The target is a helix-turn-helix transcriptional regulator from Bifidobacterium adolescentis, and the sequence used here may represent a single domain of the protein.

Target sequence: MQIIGYMTSHRKQHLEATDVAREFGYGREHFCRLFRKATGKTFKEFLTDLRLDDACRKLSGSSVSIASIARECGFPDTRALQTAVQRKYGIRAQEYRERYENRN

The site is mostly helical, taking in the amino-terminal helix, a central stretch of the chain and the adjoining loops. The binder is a nanobody of 118 residues, with its recognition loops called CDR1, CDR2 and CDR3. Both chains are numbered sequentially, without an antibody numbering scheme.

Starting nanobody: QVQLQESGGGLVQAGGSLRLSCAASAALSDLFIVGWYRQAPGKERAAAAAALRGGSTFAADSVKGRFTISRDNAKNTVYLQMNSLKPEDTAVYYCAANNEDSPYYFYWGQGTQVTVSS

Structure prediction before any mutation:
Amino acid sequence: MQIIGYMTSHRKQHLEATDVAREFGYGREHFCRLFRKATGKTFKEFLTDLRLDDACRKLSGSSVSIASIARECGFPDTRALQTAVQRKYGIRAQEYRERYENRN
Amino acid sequence: QVQLQESGGGLVQAGGSLRLSCAASAALSDLFIVGWYRQAPGKERAAAAAALRGGSTFAADSVKGRFTISRDNAKNTVYLQMNSLKPEDTAVYYCAANNEDSPYYFYWGQGTQVTVSS
């Protein structure tokens, strides 16, 4: 629970599995195994999903540029956001915006 | 303060199904992560399944394919559909959630007992 709260709180900042493992007193490999067992996802996949939640709300609920959304939500660049949207929804961020902008 | 109230627990035979409900006192859109945790006798509390407010879901390896989490935003309720239940699923199931304002604080329900008999 504390680990998930930590990731939620720090999701918009640079965050690596090693740093979180150290924060909670785990070895990195042990942390990654337990994390995947508990969540069914890797640390990076989970963090990306947390950030993508914020990004998708901004895509559908605002006219903020896609580049600005990526920065505001903690993605390293716009390409990372586009890759995450494409992987999750099968479409690009602009198409996501167009499909859902009147649903919020 | 967010209050969470679980319901739907009970006794069921192995192979059976149950649906747990978690009613929240706040709109689900104000909660960032809502999930189900369970504590078996003599064991530590462990995650079972969770949902992000944006729709992504997570499930522990031990319940993948058998447990499905879902949300009804109109009713401020999160459900856990548990299928193909096994005796090792016997536990107290807790609903838990955080919000963006205090993401370290998880609000917890009081728990509902699920007992799976052989």
């Amino acid at each position: 629970m504390q680990i998930i709260g930590y990731m939620t709180s720090h999701r918009k900042q640079h965050l690596e599995a090693t740093d979180v493992a150290r924060e909670f007193g785990y070895g990195r490999e042990h942390f990654c195994r337990l994390f995947r067992k508990a969540t069914g996802k890797t640390f990076k996949e989970f963090l990306t999903d947390l950030r993508l939640d914020d990004a998708c709300r901004k895509l559908s609920g605002s006219s903020v540029s896609i580049a600005s959304i990526a920065r505001e939500c903690g993605f390293p660049d716009t390409r990372a956001l586009q890759t995450a949207v494409q992987r999750k929804y099968g479409i690009r961020a602009q198409e996501y915006r167009e499909r859902y902008e009147n649903r919020n | 303060q967010v209050q969470l109230q679980e319901s739907g627990g009970g006794l069921v035979q192995a192979g059976g199904s149950l649906r747990l409900s978690c009613a929240a006192s706040a709109a689900l859109s104000d909660l960032f992560i809502v999930g189900w945790y369970r504590q078996a006798p003599g064991k530590e509390r462990a995650a079972a399944a969770a949902a992000l407010r944006g729709g992504s879901t997570f499930a522990a390896d031990s319940v993948k394919g058998r447990f499905t989490i879902s949300r009804d935003n109109a009713k401020n309720t999160v459900y856990l559909q548990m299928n193909s239940l096994k005796p090792e699923d016997t536990a107290v199931y807790y609903c838990a959630a955080n919000n963006e304002d205090s993401p370290y604080y998880f609000y917890w329900g009081q728990g509902t007992q699920v007992t799976v008999s052989s």

All structures and binding effects described here are predicted by computation, and none has been measured. Every replacement is in the nanobody, and each mutant is built from and compared with the current lead, the best design up to that point.

The first mutant changes phenylalanine 32 to alanine in CDR1, where the ring rests against the target's Thr8, Arg11 and Leu50. The replacement is computed to be unfavorable and is dropped. No reliable binding geometry emerges for the mutant. A methyl group is probably too small to fill the space between these target side chains.

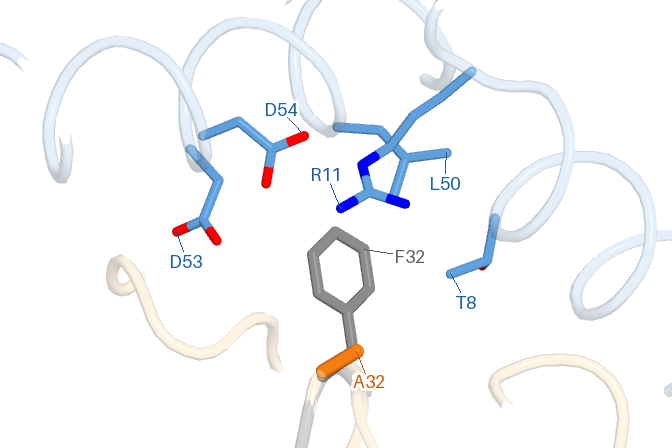
Phenylalanine 32 to alanine near the target's Thr8, Arg11 and Leu50, with the old side chain in gray, the new one in orange and target residues in blue. The close-ups each come from a single predicted structure, whose polar contacts are dashed; the discussion ignores those that don't recur across predictions.

In CDR2, arginine 53 to lysine is paired with alanine 59 to serine. The arginine forms a salt bridge to the target's Asp53 and lies against Arg57, close to the positive charges of both that residue and Arg11. The alanine's backbone hydrogen-bonds to the backbone of the target's Thr39 and Gly40. This pair is computed to be unfavorable. Lysine stays beside Arg57 but loses the salt bridge, and serine keeps only the Gly40 bond. The nanobody's Asp61 gains a salt bridge to the target's Arg36, which apparently does not make up for these losses.

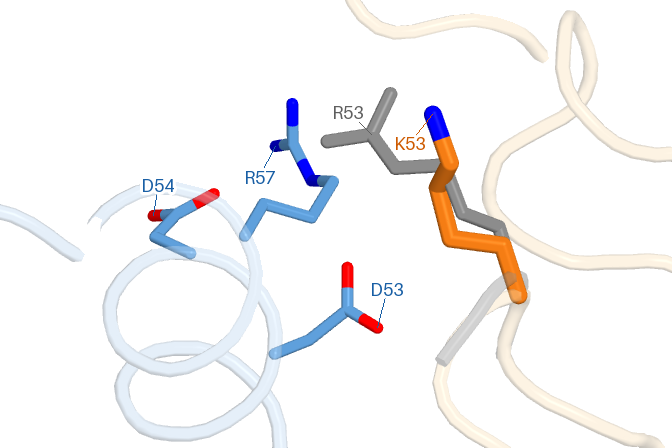
Arginine 53 to lysine, shown with the target's Asp53, Asp54 and Arg57.

Another mutant combines isoleucine 33 to asparagine in CDR1 with leucine 52 to valine in CDR2. The isoleucine only grazes the target's Ile4, Thr8 and Leu50, while the leucine sits against Asp49 and Leu50. The result is computed to be strongly unfavorable, and the complex cannot be modelled with confidence. One replacement adds polarity and the other shortens a side chain, so either could spoil the nonpolar cover over Leu50.

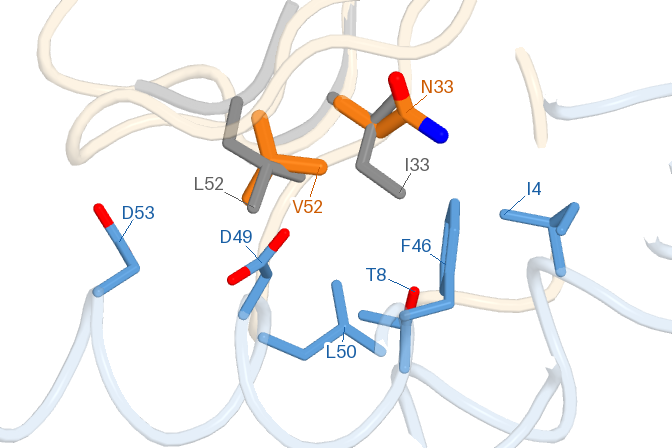
Isoleucine 33 to asparagine and leucine 52 to valine, laid onto the earlier design's pose near the target's Ile4, Thr8, Asp49 and Leu50.

Serine 56 to isoleucine in CDR2 comes with asparagine 98 to glutamate in CDR3. The serine contacts the target's Asp49 and hydrogen-bonds to Lys88, and the asparagine brushes Thr8. Together they are computed to be strongly unfavorable, again with no dependable pose. Isoleucine has no hydroxyl for Lys88, and glutamate may place an unpaired charge at the interface, but the two effects cannot be separated.

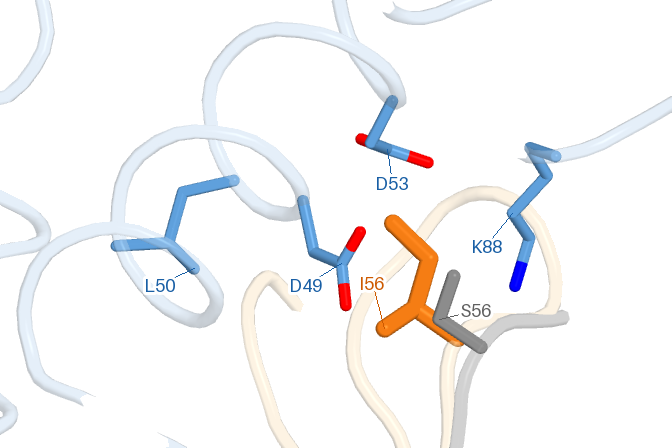
Serine 56 to isoleucine, laid onto the earlier design's pose beside the target's Asp49 and Lys88.

Tyrosine 104 to glutamate alters a CDR3 residue that lies along Gly5, Tyr6 and Ser9 of the target's first helix. This replacement is computed to be favorable, and the mutant becomes the current lead. The glutamate rests against Ser9 and forms a hydrogen bond to it. A polar partner for the serine plausibly suits this spot better than a large ring, although the bond does not persist in every later model.

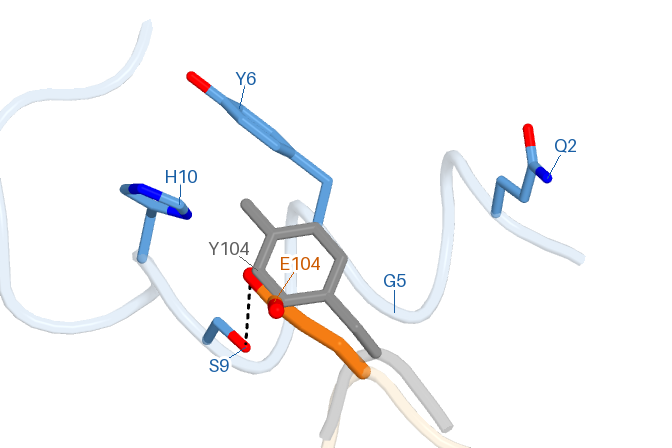
Tyrosine 104 to glutamate, shown with the target's Gly5, Tyr6 and Ser9.

The next mutant carries phenylalanine 58 to glycine in CDR2 and phenylalanine 106 to leucine in CDR3. The first ring contacts the target's Lys41, Phe46 and Asp49, and the second contacts Met1. The combination is computed to be strongly unfavorable, and its placement on the target is uncertain. Lost packing at either position could be responsible, as could the backbone flexibility that glycine introduces.

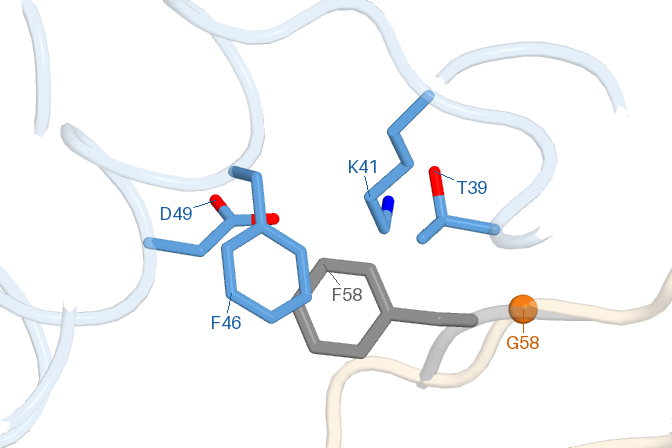
Phenylalanine 58 to glycine, shown with the target's Thr39, Lys41, Phe46 and Asp49.

Serine 56 to arginine returns to the residue that touches the target's Asp49 and hydrogen-bonds to Lys88. Made alone, it is computed to be unfavorable. Arginine forms a salt bridge to Asp49 and reaches the target's Leu52 and Lys88, but it brings positive charge close to both Lys41 and Lys88. The nanobody's Glu100 also loses its salt bridge to the target's Arg11. The new ion pair seems not to repay these costs.

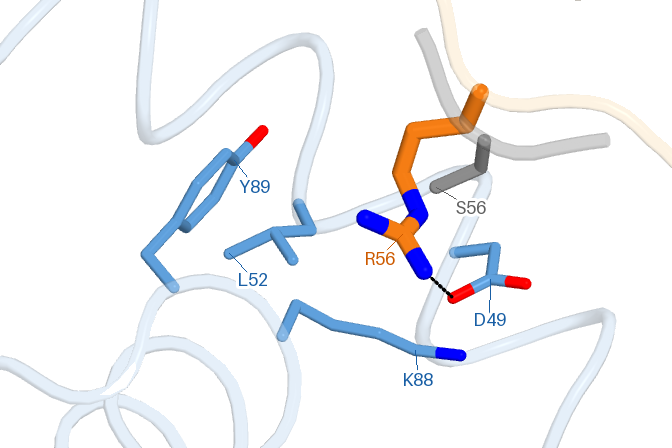
Serine 56 to arginine among the target's Asp49, Leu52, Lys88 and Tyr89.

Glycine 54 to phenylalanine in CDR2 is joined by asparagine 99 to threonine in CDR3. The glycine makes a backbone hydrogen bond to the target's Asp53, and the asparagine has no lasting contact with the target. This mutant is computed to be strongly favorable and takes over as the current lead. Phe54 keeps the backbone bond, adds one to the target's Tyr89, and packs against Asp53, Cys56, Arg57 and Asn104. The nanobody's Leu52 and Arg53 also close in on Asp53, although Arg53 loses its packing against Arg57 and Ser56 its bond to Lys88. Since Thr99 stays clear of the target, the likelier source of the gain is the ring, which covers surface that glycine leaves open.

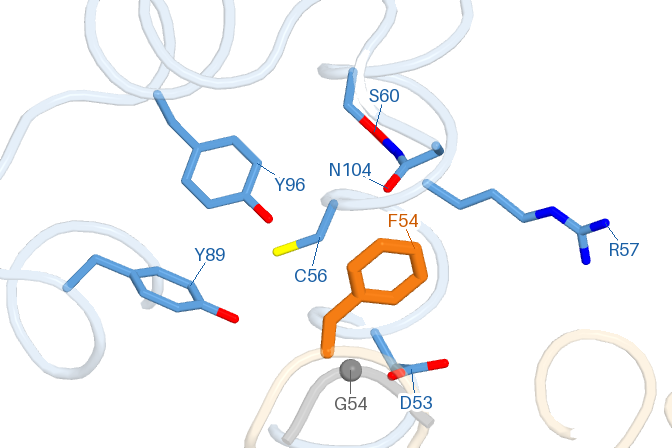
Glycine 54 to phenylalanine, shown with the target's Asp53, Cys56, Arg57, Tyr89 and Asn104.

Threonine 57 to alanine in CDR2 is tested with glutamate 100 to aspartate in CDR3. The threonine skims the target's Lys41, while the glutamate, in the current lead, pairs with Arg57 near the negative charge of Asp54. The outcome is computed to be unfavorable. Alanine still skims Lys41, and aspartate bridges to both Arg11 and Arg57 while remaining near Asp54. These contacts do not explain the decline.

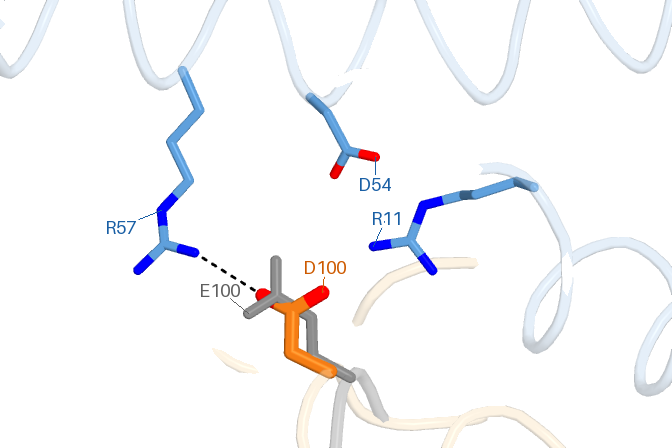
Glutamate 100 to aspartate, shown with the target's Arg11, Asp54 and Arg57.

Within CDR1, phenylalanine 32 to isoleucine accompanies valine 34 to methionine. The ring now touches the target's Thr8 and Arg11, and the valine makes no consistent contact. The pair is computed to be favorable, and both replacements pass into the current lead. Ile32 touches only Thr8, and Met34 remains off the interface. Elsewhere, the nanobody's Asp30 gains a salt bridge to the target's Arg57 and Phe106 reaches Ile4, while Glu104 loses a contact with Tyr6. Isoleucine may keep the nonpolar bulk that alanine lacks while letting the loop settle differently, though methionine could also contribute from within the fold.

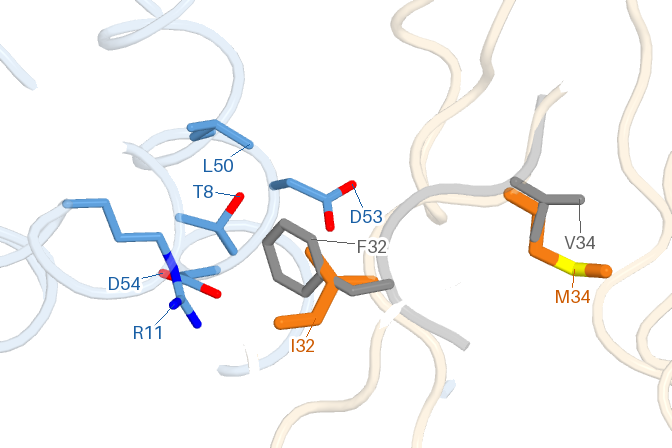
Phenylalanine 32 to isoleucine and valine 34 to methionine, shown with the target's Thr8, Arg11 and Leu50.

Alanine 59 to glutamine changes the residue whose backbone pairs with the target's Thr39 and Gly40. The effect is computed to be about neutral, and alanine is retained. Glutamine preserves the same hydrogen bonds, as might be expected of a contact made through the main chain.

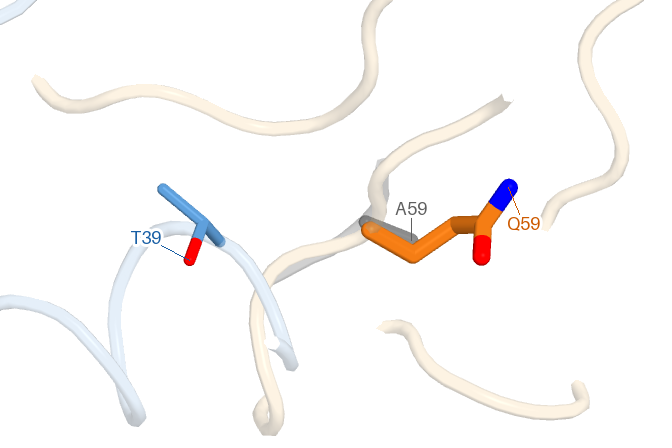
Alanine 59 to glutamine beside the target's Thr39.

Phenylalanine 54 to glycine and glutamate 104 to tyrosine together restore two starting residues. The phenylalanine covers the target's Asp53, Cys56, Arg57 and Asn104, with backbone bonds to Asp53 and Tyr89, and the glutamate now lies against Gly5 and Ser9. The reversal is computed to be unfavorable. Glycine keeps only the bond to Asp53, while tyrosine contacts Gly5 and Tyr6 and makes a backbone bond to Ser9. The nanobody's Asp30 loses its salt bridge, and Arg53 its backbone bond to the target. The result agrees with the earlier gains at these positions without apportioning them.

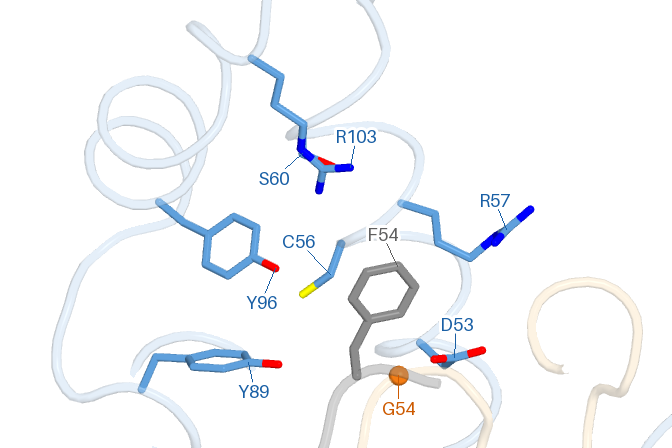
Phenylalanine 54 to glycine, shown with the target's Asp53, Cys56, Arg57 and Tyr89.

Phenylalanine 58 to serine removes the ring that lies against the target's Lys41, Phe46 and Asp49. This change is computed to be roughly neutral and is not carried forward. Serine touches Thr39 and Lys41, and the neighboring Thr57 of the nanobody gains a backbone hydrogen bond to Lys41, which may offset the lost packing. The ring is thus dispensable in this design, so its absence alone may not explain the earlier glycine mutant.

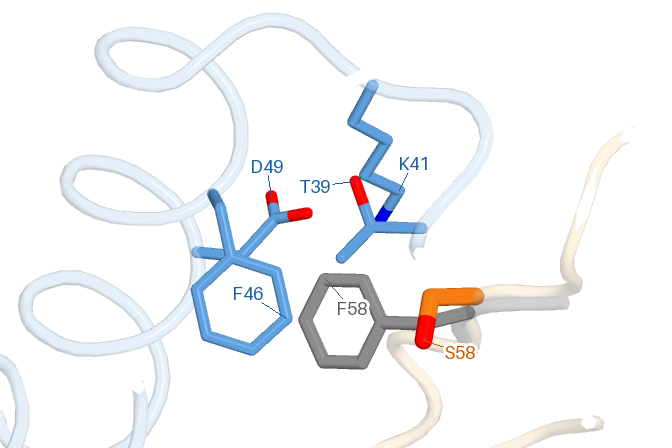
Phenylalanine 58 to serine, shown with the target's Thr39, Lys41, Phe46 and Asp49.

Isoleucine 33 to proline is then combined with phenylalanine 58 to isoleucine. Ile33 now rests on the target's Leu50, and Phe58 on Lys41, Phe46 and Asp49. The mutant is computed to be strongly unfavorable. Proline leaves Leu50 and only grazes Ile4 and Thr8, while Ile58 contacts Thr39 and Phe46. The nanobody's Ser29 and Thr57 gain backbone bonds to the target's Arg57 and Lys41, respectively, but Glu100 loses its bridge to Arg11. Given that position 58 accepts serine, suspicion falls on proline, which may distort the strand, though a poor fit of the branched isoleucine is not excluded.

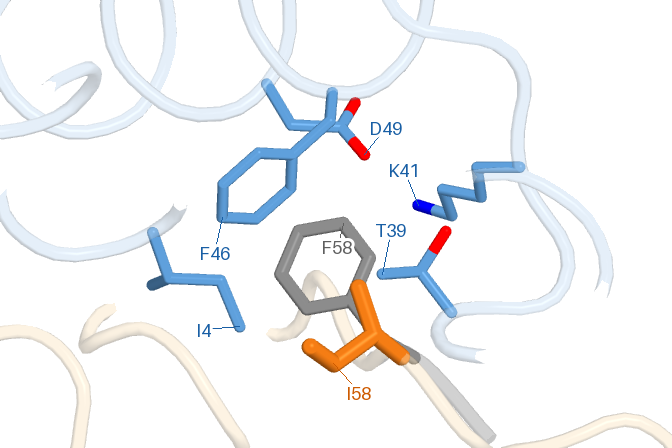
Phenylalanine 58 to isoleucine, shown with the target's Thr39, Lys41, Phe46 and Asp49.

A further mutant pairs phenylalanine 54 to proline with proline 103 to tyrosine. The phenylalanine occupies the patch around the target's Asp53, Cys56 and Arg57, and the proline, in CDR3, sits against Thr8 and Ser9. These replacements are computed to be strongly unfavorable, and no trustworthy complex is obtained. Proline at 54 lacks both the aromatic ring and a backbone amide hydrogen to donate, while tyrosine at 103 may crowd the target's helix or loosen the loop.

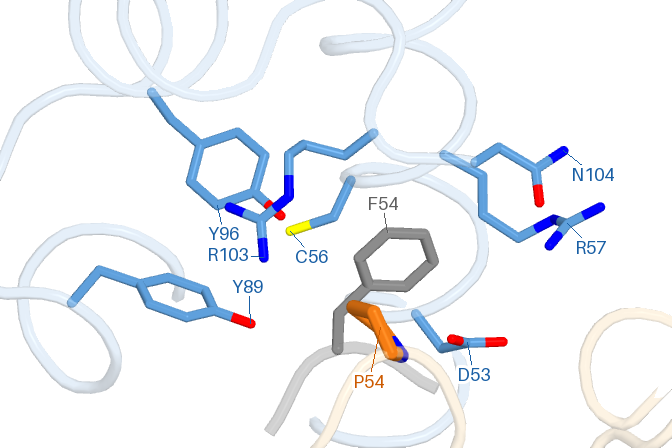
Phenylalanine 54 to proline, shown with the target's Asp53, Cys56, Arg57 and Tyr89.

Phenylalanine 54 to glutamine and phenylalanine 58 to valine replace the CDR2 rings that lie, respectively, near the target's Cys56 and Arg57 and near Lys41 and Phe46. The effect is computed to be strongly unfavorable. Glutamine holds on to Asp53 and Cys56 but loses Arg57, Tyr89 and Asn104, and valine touches Thr39, Lys41 and Phe46. The nanobody also loses the Asp30 salt bridge and some of the hold of Leu52 and Arg53 on the target's Asp53. A flexible polar chain seems a poor substitute for the ring at 54, although valine may share the cost.

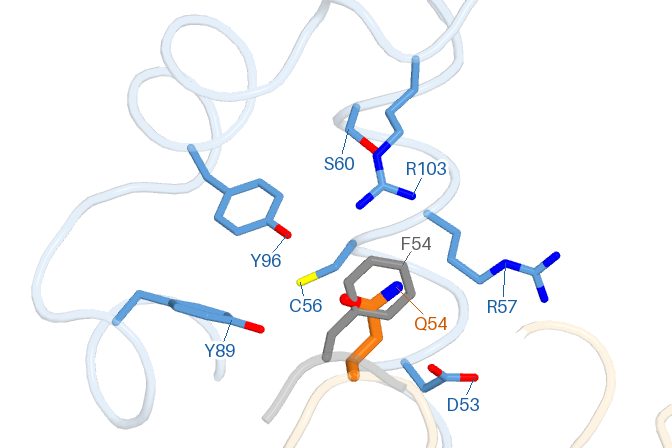
Phenylalanine 54 to glutamine, shown with the target's Asp53, Cys56, Arg57 and Tyr89.

Threonine 57 to histidine changes a residue that makes only glancing contact with the target's Lys41. The replacement is computed to be unfavorable. Histidine makes the same slight contact, and the distant Asp30 of the nanobody loses its bridge to the target's Arg57. Local contacts offer no explanation, though threonine's preference for extended backbones may help to shape CDR2.

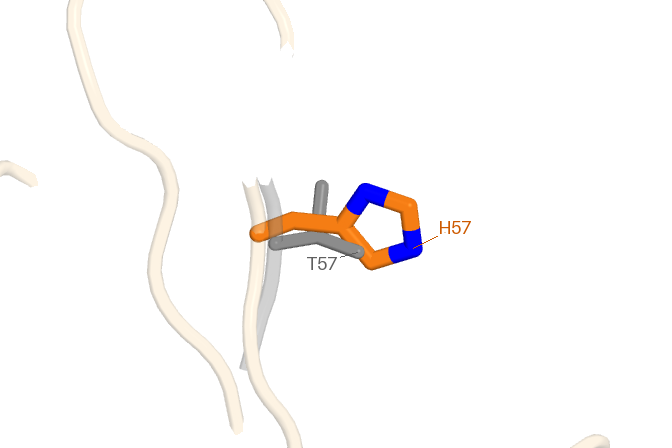
Threonine 57 to histidine, with no target residue close enough to be drawn.

The best design overall is the lead that emerges from the replacements at positions 32 and 34. It carries phenylalanine 32 to isoleucine, valine 34 to methionine, glycine 54 to phenylalanine, asparagine 99 to threonine and tyrosine 104 to glutamate. It is computed to be far more favorable than the starting nanobody, and its interface is predicted with confidence.

Final nanobody: QVQLQESGGGLVQAGGSLRLSCAASAALSDLIIMGWYRQAPGKERAAAAAALRFGSTFAADSVKGRFTISRDNAKNTVYLQMNSLKPEDTAVYYCAANTEDSPEYFYWGQGTQVTVSS

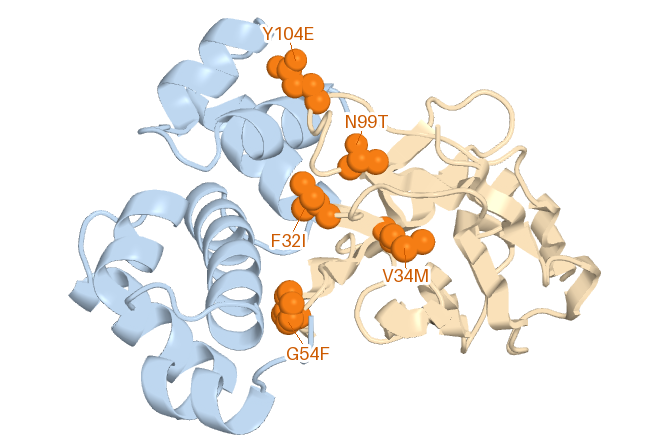
The whole final complex, with the target in pale blue, the nanobody in pale orange and the side chains that differ from the start as orange spheres.

The predictions favor a binder whose CDR2 fits closely around the target's Asp53. The nanobody's Phe54 supplies an aromatic ring against Cys56 and Arg57, Arg53 pairs with the target's Asp53 and Asp54, and Leu52 joins Ile33 in covering Leu50. Position 32 appears to need a sizable nonpolar side chain against Thr8. Acidic residues at 30 and 100 meet the target's arginines, and glutamate is preferred to tyrosine at 104, beside Ser9. Pro103, Phe106 and the framework residues Tyr37 and Trp108 complete the contact with the target's amino-terminal end. Positions 59, 61 and 64 hydrogen-bond to the target's backbone between Lys37 and Gly40, and there is some latitude in this region, with serine tolerated at 58 and glutamine at 59.

The clearest things to avoid, on these predictions, are alanine at 32, arginine at 56 between the target's lysines, and histidine at 57, where the original serine and threonine are preferred at the latter two positions. Mutants that put proline or asparagine at 33, or remove the ring at 54, are also disfavored, although each carries a second replacement that may share responsibility.